The target is a PilZ domain-containing protein.

Target sequence: MGRFIPHPDDVPVELTLRKHACISRQRLHTISLGGMACNYHRAWRRGTALEVRMPTLGENACYNGYVAWCLRRKHGYLVGIAFIDEQTLFRARMSEQVCQIARYCHLHEPQAEQRQIEVLAQQWVEQHAAEFSHARVHQAFMQPALD

Starting minibinder sequence: MSKKEKIIEQLDKIKPLGKNGEKLVDEVLELIEKPSKRPAEKMDEILEKYGISKKNQNLAARLIFWVYMKYQ

This is the structural model for those sequences.
């Protein structure tokens, strides 16, 4: 069973219903690949088709997925999102890592200009490359038992 | 400067690629943009093919995608 990588609470994420999507057998298959986990202010029904946007990365950071699970938290919900195929998961995970790098740079040098951000991102990845390997992804959001 | 040229520039900081820089980037862009099976493994295979060490493959992949997302 794959991992659901936590999205930082202080980086914007937008979840939008995909009204024209149909349930497919491919979608059921991709739940086992894992996905993304994010805190959200409202609940989403399992199986709901979503579009995930990461506006920090621009308009093209937009990924089709569906709700794999949704857990009530003390303040809101933790939503597990699977993606429609392996390619979408790959792109979404790369975008998530870029968000985490950008967040790191912002927290440590909030006044950095774009070129400084590129240098800081390279430095950050050099320091944390092993943490972003397939084996080193944070595991706080292991897939819960469904049913 | 084009998206390809920017990606080559960042990769040269990790490993000078010479004539192979454009070929590497063409393969990576195809992987990112076209549906494929096991794309994370294929990314590592491409980077290994062009001589980027296992130590640097995660760094290279993250820099490629960073530039790709920023210079669309």
């Amino acid at each position: 069973m794959g991992r659901f990588i936590p999205h930082p609470d202080d980086v914007p994420v937008e979840l939008t219903l995909r009204k024209h999507a149909c349930i497919s057998r491919q979608r059921l298959h991709t739940i086992s690949l894992g996905g993304m986990a994010c805190n959200y202010h409202r609940a989403w029904r399992r199986g709901t088709a979503l579009e995930v946007r990461m506006p920090t990365l621009g308009e093209n950071a937009c990924y089709n997925g569906y709700v794999a699970w949704c857990l009530r938290r003390k303040h809101g919900y933790l939503v597990g999102i699977a993606f429609i195929d392996e390619q979408t998961l790959f792109r979404a995970r790369m975008s998530e890592q870029v968000c985490q790098i950008a967040r790191y740079c912002h927290l440590h040098e909030p006044q950095a200009e774009q070129r400084q951000i590129e240098v800081l991102a390279q430095q950050w990845v050099e320091q944390h490359a092993a943490e972003f390997s397939h084996a080193r992804v944070h595991q706080a959001f292991m897939q819960p038992a469904l049913d | 400067m084009s998206k390809k040229e920017k990606i080559i520039e960042q990769l040269d900081k990790i490993k000078p690629l010479g004539k192979n820089g454009e070929k590497l980037v063409d393969e990576v862009l195809e992987l990112i943009e076209k549906p494929s099976k096991r794309p994370a493994e294929k990314m590592d295979e491409i980077l290994e093919k062009y001589g980027i060490s296992k130590k640097n493959q995660n760094l290279a992949a993250r820099l490629i995608f960073w530039v790709y997302m920023k210079y669309q």

Every structure described here was modelled, and each effect on binding comes from a calculation rather than a measurement.

Round 1 tested Y68W + K70T, which was predicted to be tolerated. In the binder's fourth helix, Tyr68 had only grazed the target's Arg91, and tryptophan found no lasting partner. Thr70 exchanged the lysine's marginal contact with target Gln114 for an equally faint one with Val98. The starting sequence remained the working design.

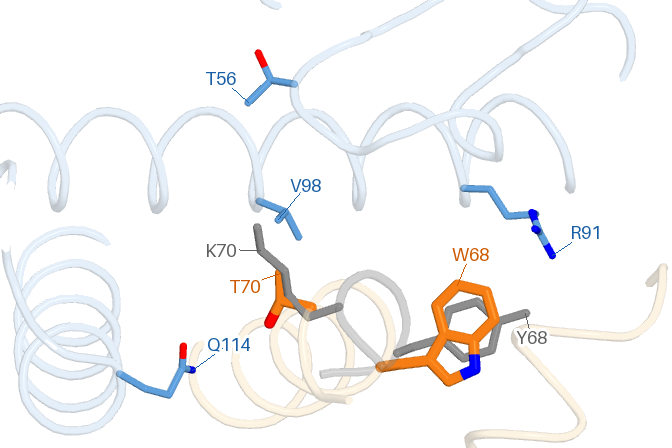
Y68W + K70T near target Thr56, Arg91, Val98 and Gln114, with old side chains in gray, new ones in orange and target residues in blue. The close-ups each come from a single predicted structure, whose polar contacts are dashed; some don't hold up in repeat predictions, and the text doesn't count them.

In round 2, S36A + L59K + Y68N came out level in the prediction and was not kept. Alanine removed the hydrogen bonds from the binder's loop residue Ser36 to target Gln87. On helix 4, Lys59 lost the leucine's contact with target Gln122 but still lay against Val125 and Glu126, adding a salt bridge to the latter. Asn68 made no stable contact. The polar gain and loss may have offset each other.

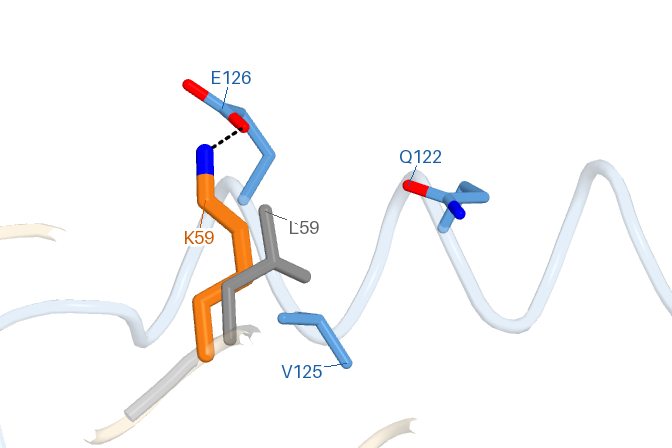
L59K beside target Gln122, Val125 and Glu126.

Round 3 introduced P39V + A40V, and the predicted effect was strongly negative. Both binder residues, early in helix 3, had rested on target Phe90, with Pro39 also touching Glu86. The variant could not be placed reliably on the target. Adjacent branched valines may have crowded this spot or disturbed the helix, and the pair was dropped.

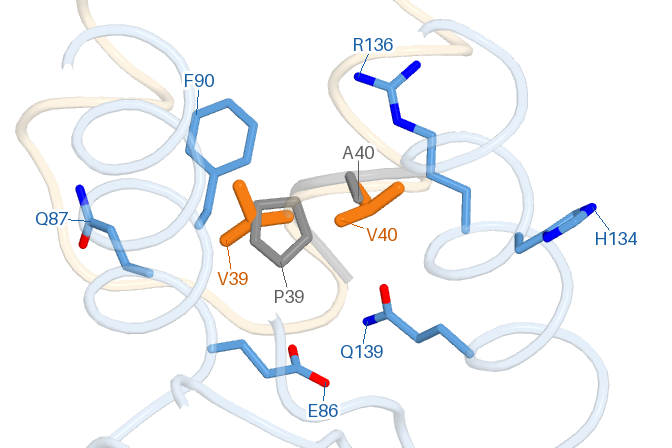
P39V + A40V with target Glu86, Gln87, Phe90, His134, Arg136 and Gln139.

N56D, in round 4, was predicted to be advantageous and entered the working design. Neither asparagine nor aspartate at this binder position had a persistent target partner, so the contacts did not explain the gain. One possibility is that a negative charge near the start of helix 4 steadied that helix.

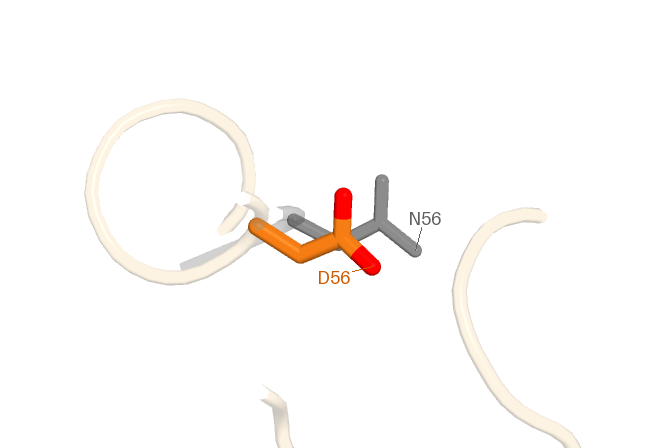
N56D on the binder, with no target residue near enough to be drawn.

With K34H + W66H, round 5 came out far behind in the prediction. Trp66 on binder helix 4 had spread across target Val98, Ile101, Ala102, Ile117 and Ala121, whereas the smaller, more polar histidine reached only Ile101. At the end of helix 2, His34 lacked the lysine's backbone hydrogen bond to target Gln87, and those from binder Leu31 and Ile32 went too. Uncovering the hydrophobic patch was a likely cost, though neither mutation was tested alone. Both were discarded.

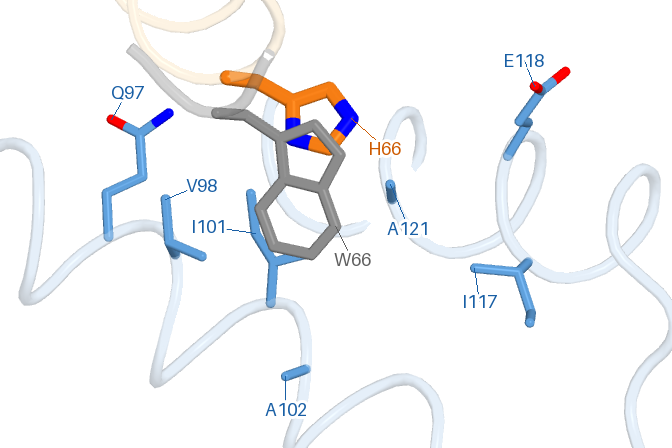
W66H among target Gln97, Val98, Ile101, Ala102, Ile117, Glu118 and Ala121.

Round 6 combined P35K + K70M and came out ahead in the prediction. In the binder loop after helix 2, Pro35 had just brushed target Gln87, while Lys35 formed a salt bridge with Asp85. Lys70 had hardly reached target Thr56, but methionine settled against Leu57 and Val98, a hydrophobic surface suited to a long, uncharged side chain. Either mutation could have supplied the gain, and both were carried forward.

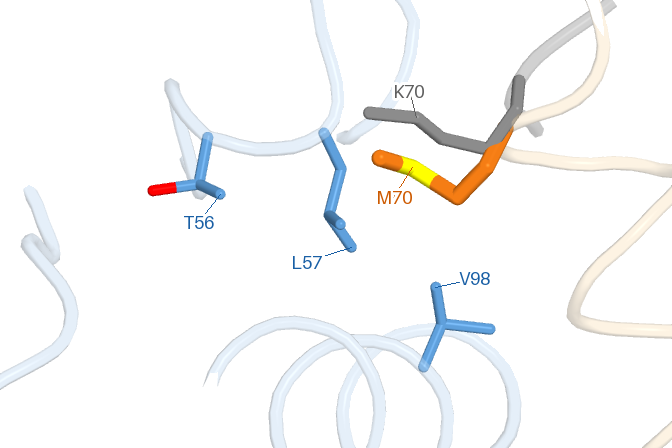
K70M next to target Thr56, Leu57 and Val98.

L31A + K54M + K55I was predicted to be severely damaging in round 7 and was rejected. Leu31 on binder helix 2 had packed against target Phe90 and hydrogen-bonded to Gln87 through its backbone. At the start of helix 4, Lys54 had no regular partner and Lys55 only skimmed target Ser133. No dependable binding arrangement emerged for the variant. Trimming the leucine or making exposed positions greasy could each have been responsible.

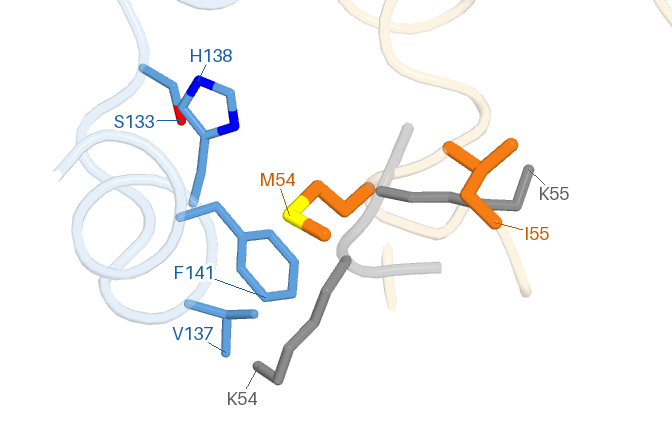
K54M + K55I with target Ser133, Val137, His138 and Phe141.

Round 8 tried L59K alone, and the predicted effect was neutral. The lysine preserved the leucine's contact with target Val125 and added a salt bridge to Glu126. Elsewhere, binder Leu31 and Ile32 lost their packing against target Phe90 and Met94, and binder Glu9 came near the like-charged Glu118, perhaps cancelling the benefit. The working design kept Leu59.

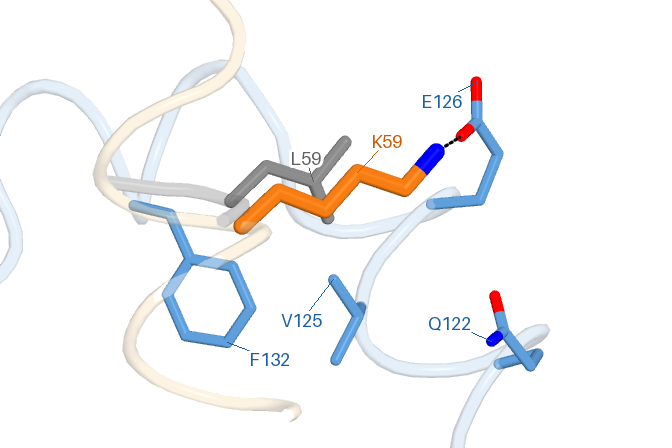
L59K with target Gln122, Val125, Glu126 and Phe132.

For I32F + P39I in round 9, the predicted effect was heavily negative. Binder Ile32, in helix 2, had touched target Met94 and made backbone hydrogen bonds to Gln87 and Arg91, while Pro39 had sat against Glu86 and Phe90. The modelling found no convincing placement for the variant, which was set aside. Both replacements were larger, suggesting limited room along this target helix.

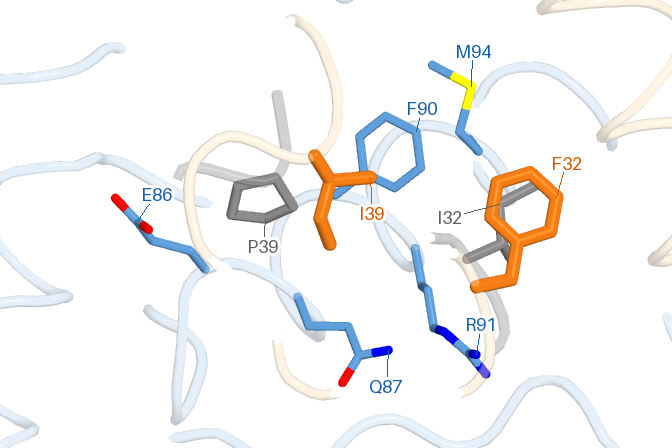
I32F + P39I facing target Glu86, Gln87, Phe90, Arg91 and Met94.

Round 10, I32V + F65R, finished a long way behind in the prediction and was not adopted. Binder Val32 retained the isoleucine's contacts and also reached target Phe90. On helix 4, Phe65 had covered target Phe90, Met94 and Gln97, but arginine held only Met94. Binder Leu31 and Met43 also came away from Phe90. Putting a charge in place of an aromatic ring on this largely nonpolar surface seemed the likelier cause, although it was not isolated.

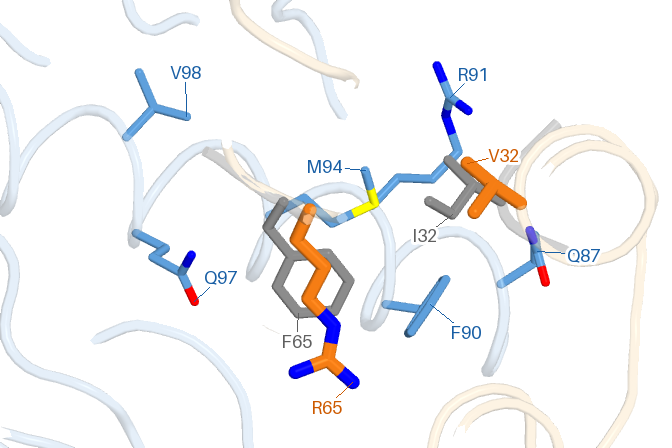
I32V + F65R with target Gln87, Phe90, Arg91, Met94, Gln97 and Val98.

In round 11, L31I + R38L + L59Q was predicted to be highly damaging. Binder Leu31 had engaged target Gln87 and Phe90, the backbone of loop residue Arg38 had hydrogen-bonded to Glu86, and Leu59 had leaned on Val125. The variant's position on the target was too uncertain to show which change mattered, and none was retained.

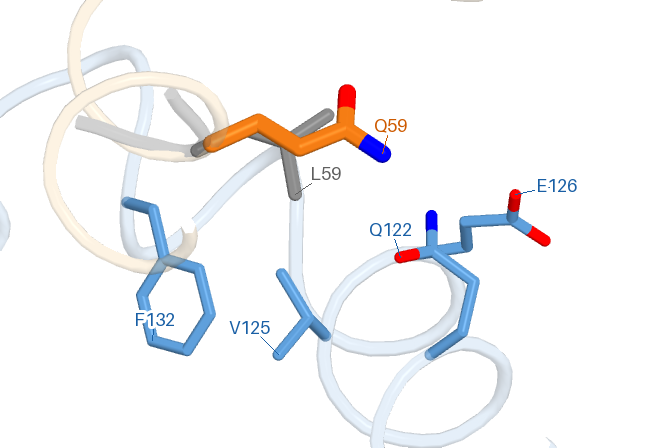
L59Q, overlaid on the working design's pose, with target Gln122, Val125, Glu126 and Phe132.

Round 12 tested P39S by itself, and it came out far behind in the prediction. Serine still touched target Phe90 but lost the proline's packing against Glu86. Binder Leu31 also left Phe90, and the salt bridge from Lys35 to target Asp85 disappeared. In this arrangement, the rigid proline may have held the neighboring loop in place. It stayed in the working design.

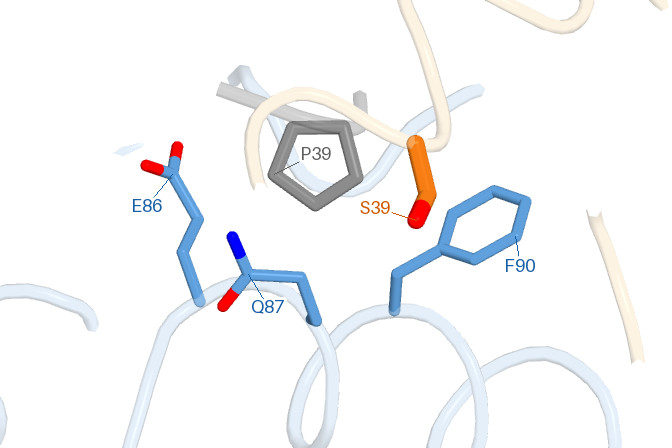
P39S beside target Glu86, Gln87 and Phe90.

P39S + L59K + R62T followed in round 13, with a positive predicted effect, and became the working design. Binder Ser39 again touched only target Phe90. Lys59 now lay along target Val125, Glu126 and Ala129, with a salt bridge to Glu126. Also on helix 4, Thr62 kept the arginine's hydrogen bond and packing with target Gln97 while trading Phe132 for Val125.

The whole binder shifted. Its Leu31 and Ile32 released target Gln87, while Lys6 and Lys13 on helix 1 packed against Glu118 and Gln122. Since P39S alone had been predicted to be damaging and L59K neutral, the shorter residue at 62 may have permitted a new seating that suited them, but R62T was never tested separately.

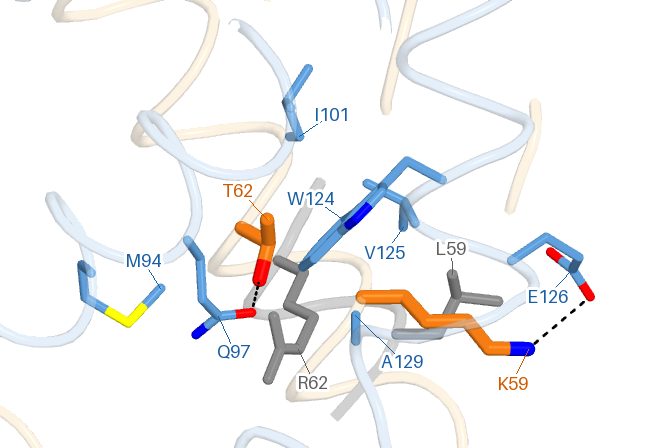
L59K + R62T among target Met94, Gln97, Ile101, Trp124, Val125, Glu126 and Ala129.

Round 14 made E9Q + E41G + D44E, which was predicted to be tolerated but was not kept. On binder helix 1, Gln9 removed a close approach of like charges with target Glu118 and left only a glancing contact. Positions 41 and 44 in helix 3 had no consistent target partner before or after. The repulsion may have been minor, or its relief offset by a helix-weakening glycine.

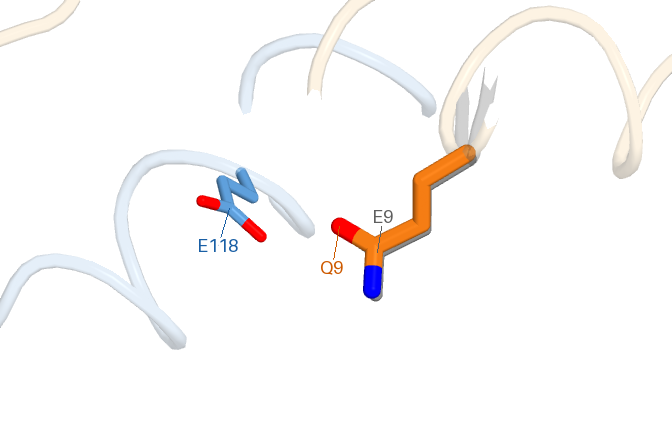
E9Q near target Glu118.

K13Q came out even in the prediction for round 15. Lysine and glutamine both packed against target Gln122 from binder helix 1, suggesting that this contact did not need a charge. Lys13 remained.

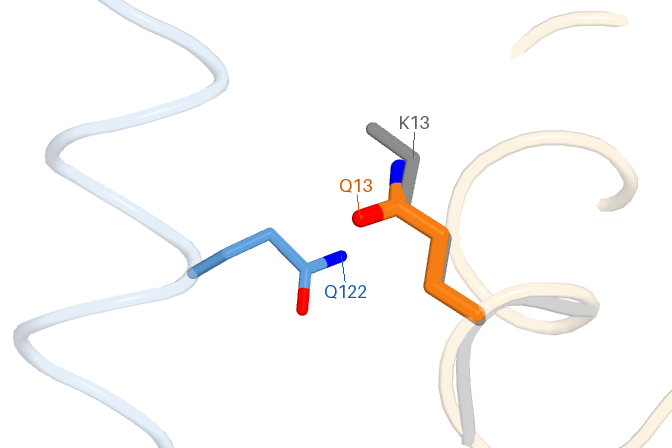
K13Q alongside target Gln122.

The predicted effect of K15N + S39P + N58F in round 16 was neutral. Binder loop position 15 stayed clear of the target. The restored Pro39 touched target Glu86, Gln87 and Phe90, and the backbone hydrogen bonds from helix 2 to Gln87 returned. On helix 4, Phe58 packed against target Gln97 and Phe132, giving up the asparagine's contact with Ser133 and hydrogen bond to His134. These looked like comparable alternatives, and the working design was unchanged.

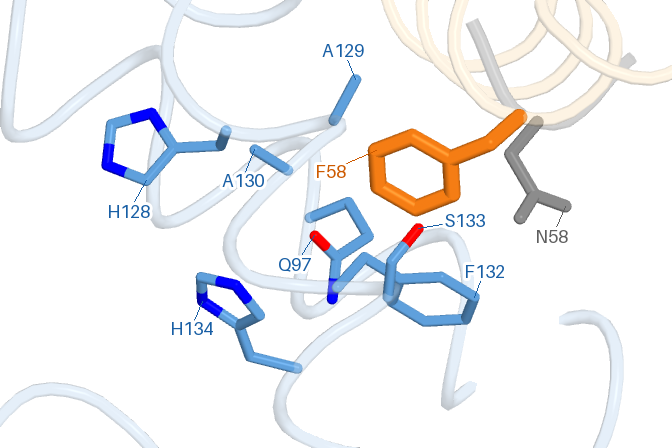
N58F with target Gln97, His128, Ala129, Ala130, Phe132, Ser133 and His134.

In round 17, K37R was predicted to be tolerated and was not taken up. This binder loop position only skirted target Glu86 and Gln87 with either side chain, consistent with a conservative swap at the edge of the interface.

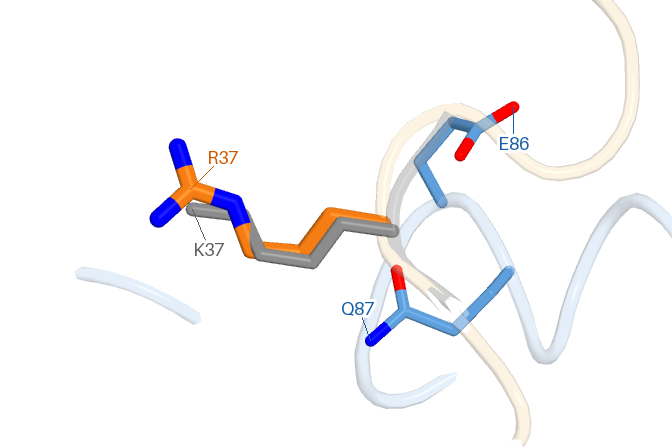
K37R near target Glu86 and Gln87.

The best design overall came from round 13 and carried P35K + P39S + N56D + L59K + R62T + K70M. It came out far ahead of the start in the prediction, with a confidently modelled interface.

Final sequence: MSKKEKIIEQLDKIKPLGKNGEKLVDEVLELIEKKSKRSAEKMDEILEKYGISKKDQNKAATLIFWVYMMYQ

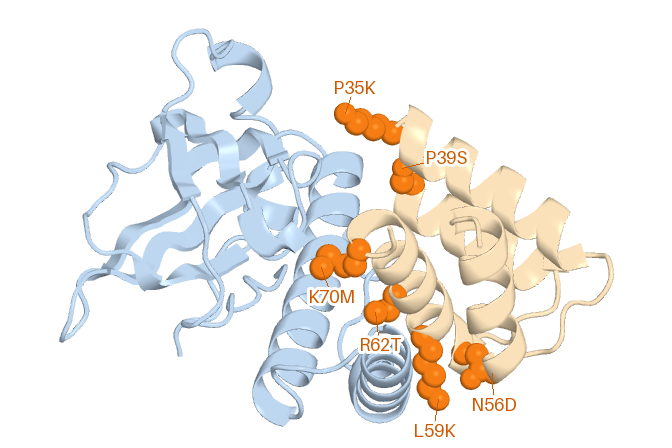
The final complex, with the target in pale blue, the binder in pale orange and side chains that differ from the start as orange spheres.

The predictions favor a binder whose fourth helix covers the target's hydrophobic surface. That means a large aromatic such as Trp66 over target Val98, Ile101, Ile117 and Ala121, and Phe65 against Phe90 and Met94. Flexible nonpolar residues, binder Met69 and Met70, suit the area around target Leu57, and Leu63 covers Val125. Binder positions 39, 40 and 43 also meet target Phe90, with compact side chains preferred at 39 and 40. Proline suited 39 in both seatings, while serine was favored only alongside Lys59 and Thr62.

Around this core, the models favor polar partners: binder Thr62 for target Gln97, Lys59 for Glu126 and Lys6 for Glu118, though an added salt bridge did not ensure a predicted gain. Binder Asp56 was favored without any steady target contact. The changes to avoid, all inferred from combined mutations, are charged or smaller polar residues at binder 65 and 66, bulkier ones at 32, 39 and 40, and replacement of Leu31 while it rests on target Phe90.